User: A lone tryptophan sits beside a glutamate and a run of branched hydrophobic residues at this site on a phage ABA sandwich domain-containing protein from Enterobacterales. My binder is a nanobody.

Target sequence: MKLKTSELTGLALDYAVAIAQRWEIVIITEYSPSTDWEQCGQLIEKYIDDLTHMAFRGDHWVANCRAVLVDDFSIFKTQTGDTPQIAICRAVVAAQSGDEVDIPDELLEGV

Starting nanobody: QVQLQESGGGLVQAGGSLRLSCAASGRTISNYIVGWFRQAPGKEREFVAAISPSGSSTYDADSVKGRFAISRDNAKNTVYLQMNSLKPEDTAVYYCAAKDGKDNYLLIRAVDYWGQGTQVTVSS

Predicted starting complex, target first:
Amino acid sequence: MKLKTSELTGLALDYAVAIAQRWEIVIITEYSPSTDWEQCGQLIEKYIDDLTHMAFRGDHWVANCRAVLVDDFSIFKTQTGDTPQIAICRAVVAAQSGDEVDIPDELLEGV
Amino acid sequence: QVQLQESGGGLVQAGGSLRLSCAASGRTISNYIVGWFRQAPGKEREFVAAISPSGSSTYDADSVKGRFAISRDNAKNTVYLQMNSLKPEDTAVYYCAAKDGKDNYLLIRAVDYWGQGTQVTVSS
């Protein structure tokens, strides 16, 4: 199913982050950067240019990630989230995979 | 249909080694992600190791990193788990799992085929 990057959460977001990093295999029970600070922190060092807490304007997080260059220009992708991990993960996915991603149906259901 | 049969389990003393085999029959699993999971009494089934269809990528759980090594021989339709420096906490039933490699992920509830399990017991 194609989903908007700006709306990804949970297992779908974790999967999308791994695919954005070009992983050949995602072990779903072992990779959860959208909720695990240790795993998310590794994304910050590699991908994130700016992280801002908008505490007084609806209490959310804004993350910026440098996208793949087009003709020597850097494009930055801005994403938001209710937690810093969600914002960071969405920014990485948007920069590396775009504003829509294909998510296996099994990752959208509670099965 | 694919059938998976684990072998190589048994009783071993701490610090010892075992090699588990997962032999597939019915069709080739060369296009499958294959993983090993384990379940200790009173615990949920947990991930141990996985290998890509080609064998080019492997992943190990943190608890076994540096001690266990997964490999595959697609000509023999078999996957192996070499277990070294065994500890009592490695005691569990070990299960082989196969998932169609087209999806790039491994998840317990989405495994296509499970083996019957082989008991590994590590005495202190």

How do they meet?

Reply: With each chain numbered sequentially, not by an antibody scheme, the nanobody's CDR3 loop pairs its backbone with target V26 and I28, while CDR2 serines hydrogen-bond to target E24. Every structure and outcome here comes from computation rather than measurement. Each candidate makes replacements in the best nanobody so far, the template, and is compared with it.

User: What do D103→M and N104→T together do to binding?

Reply: They weaken predicted binding. In the template's CDR3, D103 grazes target Y15, while N104 rests against target I19 and hydrogen-bonds to the backbones of E24 and V26. The candidate cannot be placed reliably, so its contacts are unknown and neither replacement can be singled out.

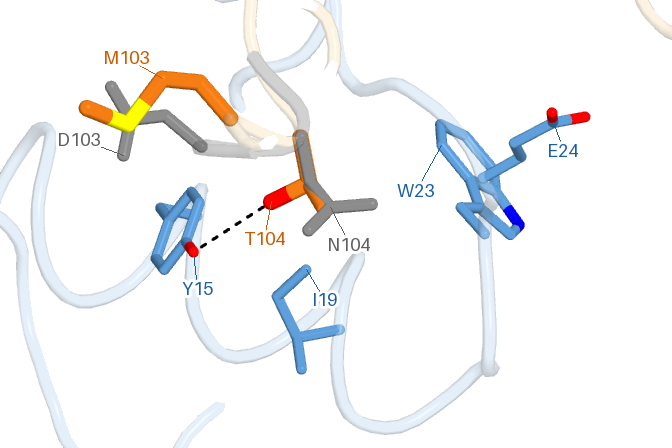
D103→M and N104→T near target Y15, I19, W23 and E24, with old side chains gray, new ones orange and target residues blue. These views use one predicted model apiece and draw its polar contacts as dashes; the description keeps to bonds found in a majority of the models.

User: Good or bad for binding: Y105→F?

Reply: Good, by prediction, and this candidate becomes the template. Both CDR3 rings lie against target Y15, I28, P104 and L107. Removing the hydroxyl trades a hydrogen bond to target E106 for packing against it, suggesting that this largely hydrophobic pocket prefers a nonpolar ring.

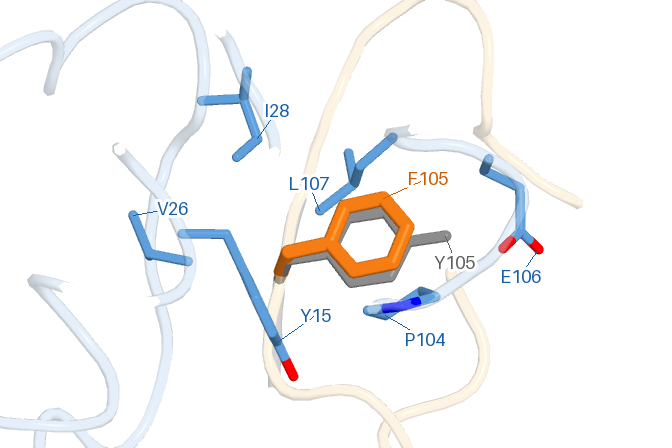
Y105→F among target Y15, V26, I28, P104, E106 and L107.

User: Suppose N104→G were present. Would the nanobody become a poorer binder?

Reply: No, it is predicted to be a far better one, and becomes the template. Glycine gives up asparagine's contacts with target E24 but keeps the backbone bond to V26. Elsewhere, binder K99 gains a salt bridge to target E106, and binder S57 stops packing against E24. Having no side chain, glycine may let CDR3 settle into a shape other residues resist.

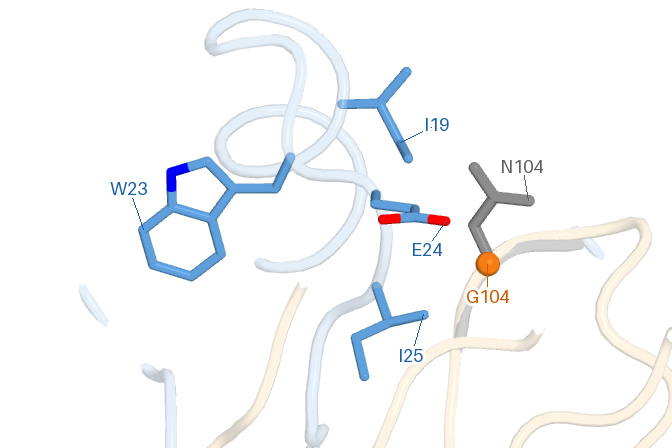
N104→G beside target I19, W23, E24 and I25.

User: Determine whether binding rises after S57→M and L107→I.

Reply: No, predicted binding falls. In CDR2, methionine exchanges serine's hydrogen bond to target E24 for packing against W23 and E24. In CDR3, isoleucine still meets target I28, but binder K99 loses its salt bridge. Either replacement could be responsible.

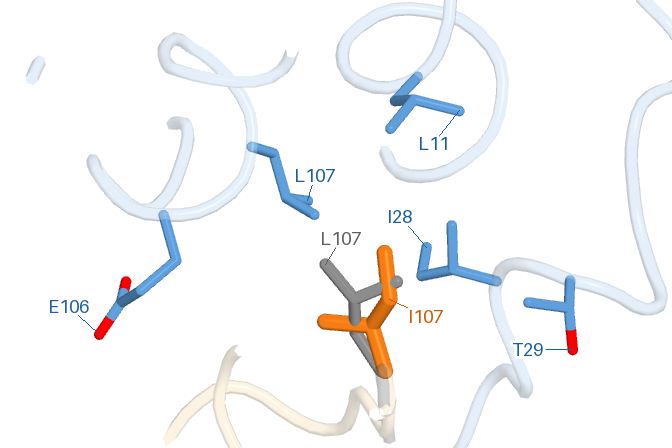
L107→I near target L11, I28, T29, E106 and L107.

User: I only have budget for variants that improve binding. Does G104→D qualify?

Reply: It doesn't; modelled binding drops sharply. Aspartate keeps the bond to target V26 and adds a hydrogen bond and packing with Y15, but binder S52 loses its hold on target E24 and I25. A local gain in CDR3 may come at CDR2's expense.

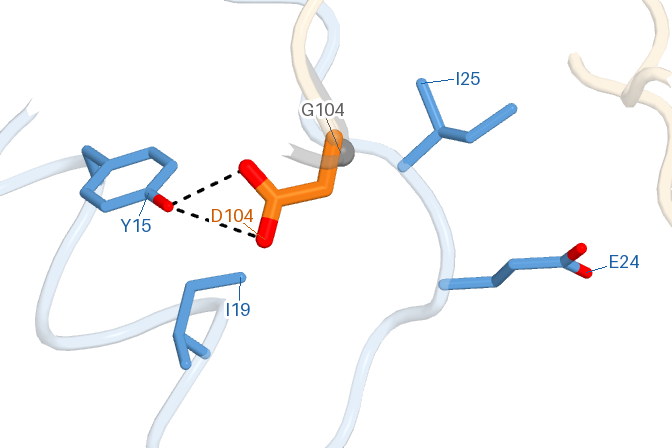
G104→D beside target Y15, I19, E24 and I25.

User: What happens to binding with F105→Y and R109→L?

Reply: It is predicted to weaken greatly. Tyrosine restores the hydrogen bond to target E106, while leucine, also in CDR3, loses arginine's bond to that residue's backbone. Binder K99's salt bridge goes too. The earlier comparison of the two rings suggests tyrosine contributes, but leucine's share is unclear.

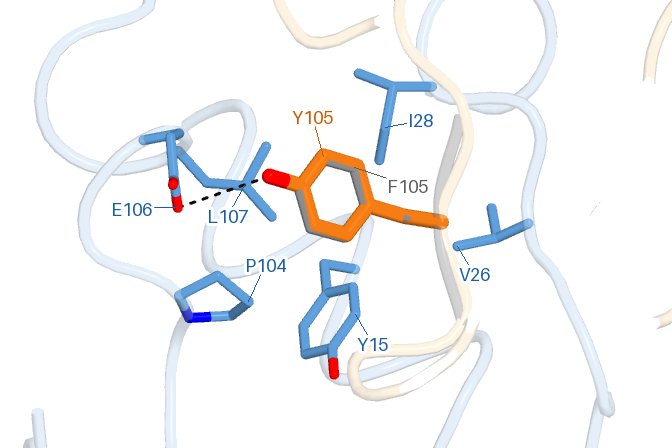
F105→Y among target Y15, I28, P104, E106 and L107.

User: Are L106→G and L107→D good or bad for binding?

Reply: Very bad, as computed, with no dependable bound arrangement. In the template, L106 pairs its backbone with target V26 and I28 and leans on I27, while binder L107 covers I28. Together the replacements probably strip away hydrophobic cover, loosen the paired backbone and put a charge against a nonpolar surface.

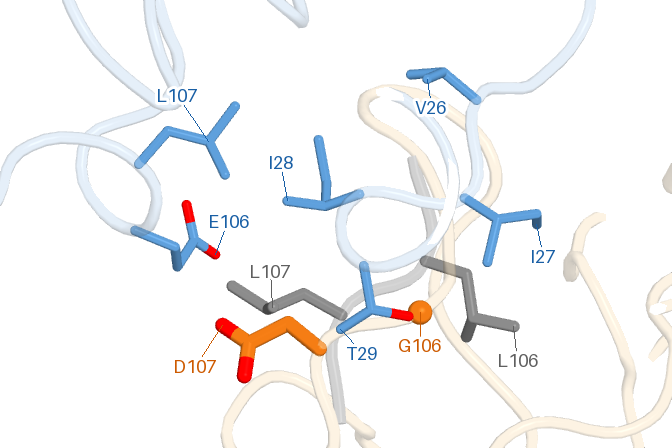
L106→G and L107→D, overlaid on the template's pose, near target V26, I27, I28 and T29.

User: Would G104→S make this a poorer binder?

Reply: Yes, a poorer one in the prediction. Serine retains the bond to target V26 and adds one to the backbone of E24. The contacts do not explain the decline, though losing glycine's backbone freedom might.

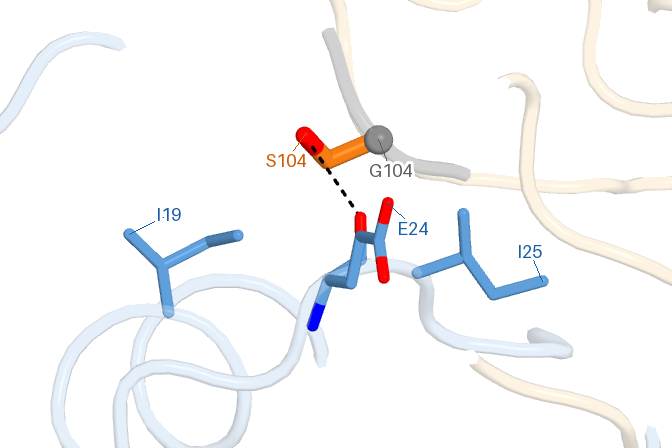
G104→S beside target I19, E24 and I25.

User: Does binding rise after G104→I?

Reply: No, it is expected to fall steeply. Isoleucine keeps the backbone bond and touches target Y15, A18, I19 and the stretch from W23 to V26. However, binder Y59 loses target I25, and binder S52 no longer packs against E24. Accommodating the bulk may shift the rest of the interface.

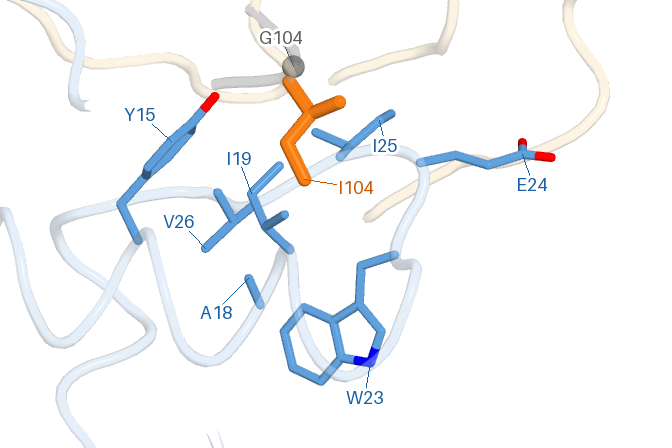
G104→I among target Y15, A18, I19 and W23 through V26.

User: Does S52→N with S56→T earn a place in my budget?

Reply: It doesn't; predicted binding is flat, so the template stays. In CDR2, asparagine preserves serine's hydrogen bond to target E24 but loses I25, while threonine makes no lasting contact where S56 bonds to E24. That glutamate apparently does not need every partner.

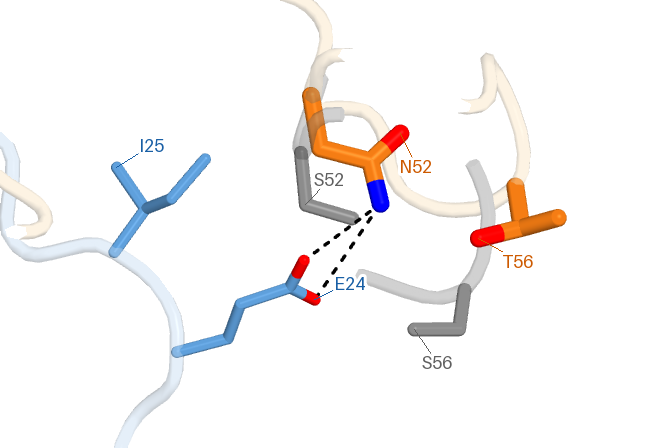
S52→N and S56→T beside target E24 and I25.

User: What do Y59→W and I108→E do to binding?

Reply: They strengthen predicted binding, and both enter the template. In CDR2, tyrosine touches target I25 and I27 and bonds to the I25 backbone. Tryptophan gives up that bond but spreads across W23, I25, V26, I27, E30 and Y31. CDR3 position 108 has no stable target contact before or after. Broader packing is a plausible reason, but the pairing prevents crediting tryptophan alone.

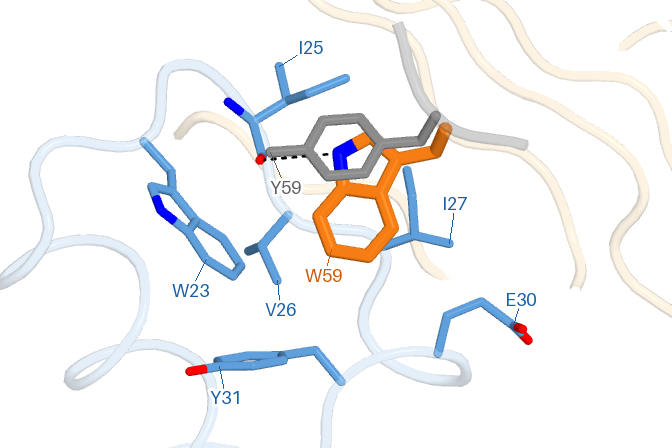
Y59→W against target W23, I25, V26, I27, E30 and Y31.

User: Good or bad for binding: G104→P?

Reply: Bad, according to the prediction. Proline keeps the bond to target V26 and reaches Y15 and I19, but binder A50 and S52 lose packing on the target loop. Its rigid ring may deny CDR3 the shape glycine allows.

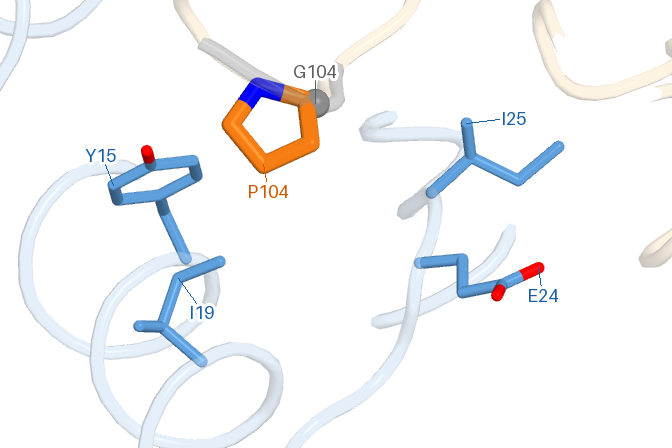
G104→P beside target Y15, I19, E24 and I25.

User: Suppose S56→Y and W59→Y were present. Would the binder be poorer?

Reply: No, it is modelled as about equally good, and the template stands. Y56 only brushes target E24, where serine hydrogen-bonds. Y59 returns to its smaller footprint and regains the bond to the target I25 backbone. Either the replacements offset each other, or tryptophan matters less than its footprint suggests.

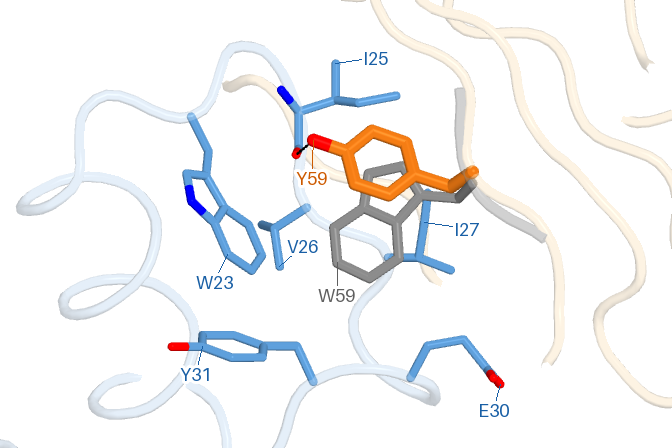
W59→Y against target W23, I25, V26, I27, E30 and Y31.

User: Determine whether binding rises after R109→S.

Reply: No, computed binding stays flat, and arginine is retained. In this template it only skims target L11, E106 and E109, and serine makes no persistent contact. Binder S57's hydrogen bond and K99's salt bridge also disappear, so losing those is not always costly.

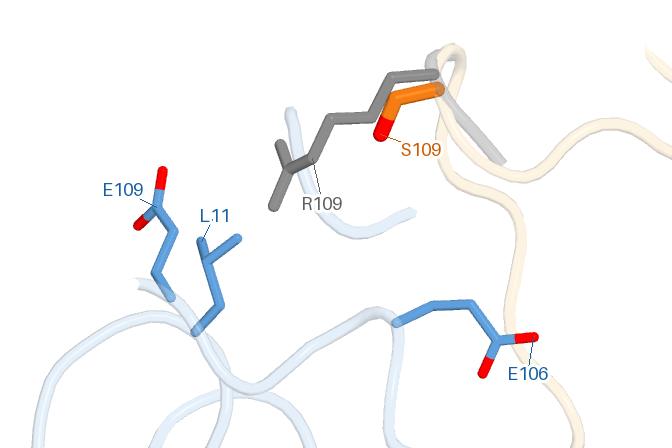
R109→S near target L11, E106 and E109.

User: Would S57→H qualify as an improvement worth paying for?

Reply: It wouldn't; predicted binding goes down. Serine's hydrogen bond to target E24 gives way to glancing contact with E24 and I25, and binder W59 loses target Y31. A larger side chain may fit poorly here, consistent with the candidate carrying methionine.

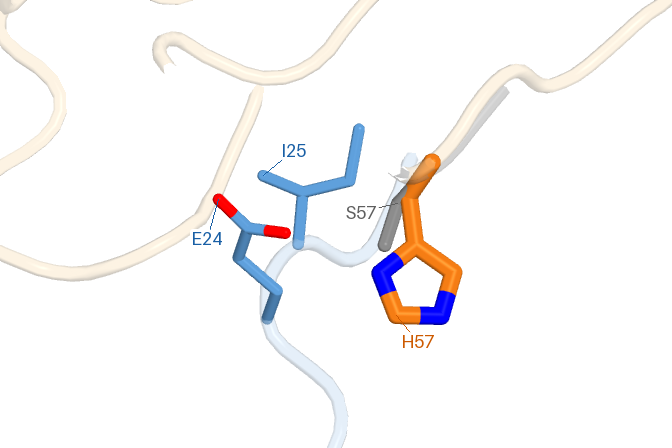
S57→H beside target E24 and I25.

User: How do L106→V and L107→I affect binding?

Reply: They weaken it severely in the prediction. The template's leucines lie against target I27 and I28, whereas this candidate has no trustworthy placement. Both new residues remain hydrophobic but branch next to the backbone, so shape probably matters as well as greasiness.

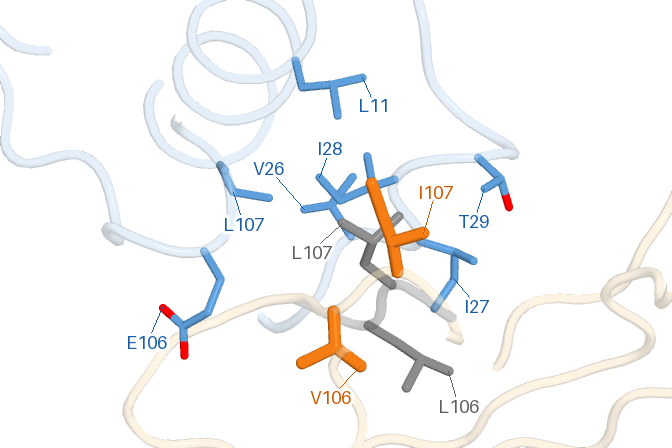
L106→V and L107→I, overlaid on the template's pose, near target V26, I27, I28 and T29.

User: On the current template, is G104→S good or bad?

Reply: Bad, and here the predicted loss is large. Serine again keeps the bond to target V26 and adds one to the E24 backbone. This time binder S52 also loses target I25, and binder K99 its salt bridge. The cost of a replacement seems to depend on its surroundings.

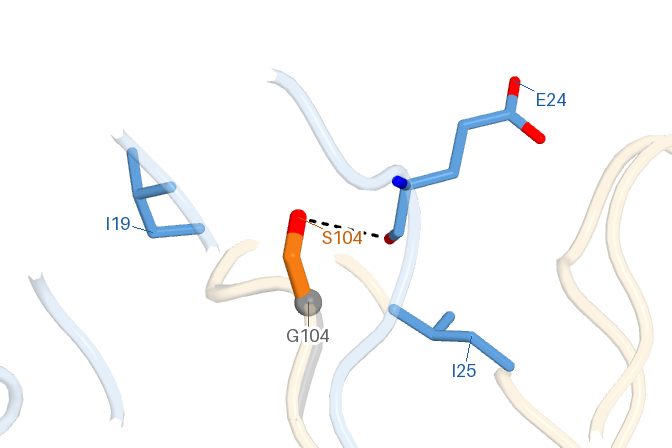
G104→S near target I19, E24 and I25.

User: With K99→N, would the nanobody bind more poorly?

Reply: Yes, it is expected to. This CDR3 lysine forms a salt bridge with target E106, while the shorter, neutral asparagine holds no target contact. Positive charge probably helps, although the bridge vanishes harmlessly with R109→S and may not be the whole explanation.

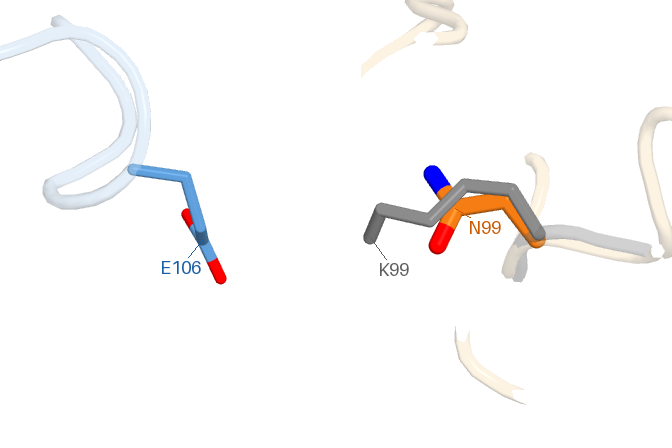
K99→N near target E106.

User: Does binding rise after L107→V?

Reply: No, modelled binding falls. Valine still touches target I28, but binder S57 loses its bond to target E24, and binder K99 its bridge to E106. The shorter side chain may seat the nanobody differently.

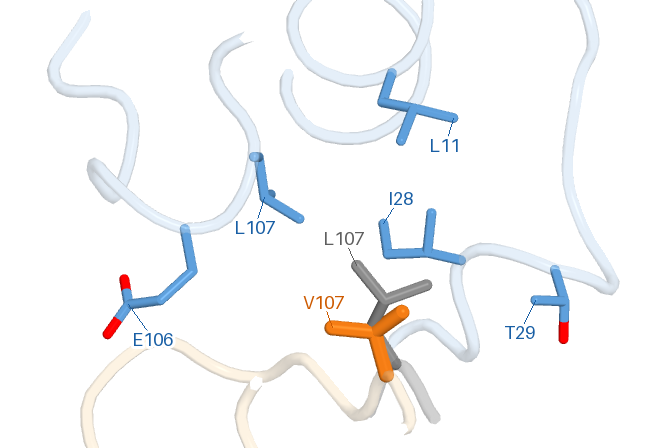
L107→V near target L11, I28, T29, E106 and L107.

User: Which design comes out best overall?

Reply: The template carrying Y59→W, N104→G, Y105→F and I108→E. It is predicted to bind far better than the starting nanobody, with a confidently modelled interface.

Its sequence: QVQLQESGGGLVQAGGSLRLSCAASGRTISNYIVGWFRQAPGKEREFVAAISPSGSSTWDADSVKGRFAISRDNAKNTVYLQMNSLKPEDTAVYYCAAKDGKDGFLLERAVDYWGQGTQVTVSS

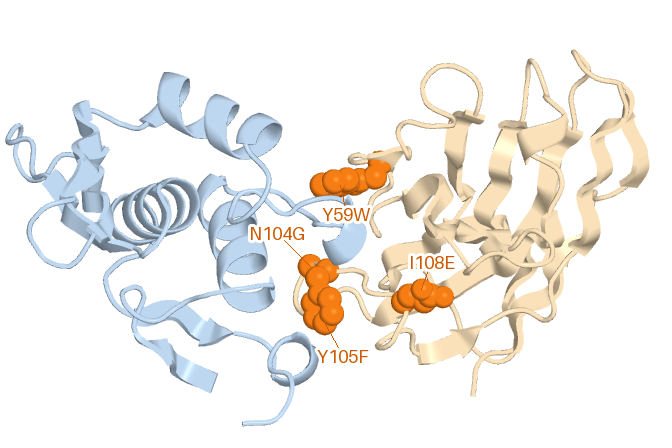
The whole final complex, with the target pale blue, the binder pale orange and side chains that differ from the start as orange spheres.

User: What does this target want from a binder?

Reply: The predictions favor a CDR3 whose backbone pairs with target V26 and I28 through binder positions 104 and 106. They favor glycine at 104, even over residues that make more contacts, and phenylalanine at 105 in the hydrophobic pocket. Leucines at binder 106 and 107 cover target I27 and I28, though 106 is never changed alone, and lysine at 99 complements target E106.

In CDR2, they favor small hydrogen-bonding residues around target E24, especially serine at 57, and an aromatic ring at 59 over target I25 and I27. Tryptophan's advantage there is not separated from that of glutamate at binder 108. Binder positions 52, 56 and 109 tolerate some change.

The predictions argue against any side chain at 104, bulk at 57, removing the charge at 99, and exchanging the leucine pair for shorter, charged or differently branched residues.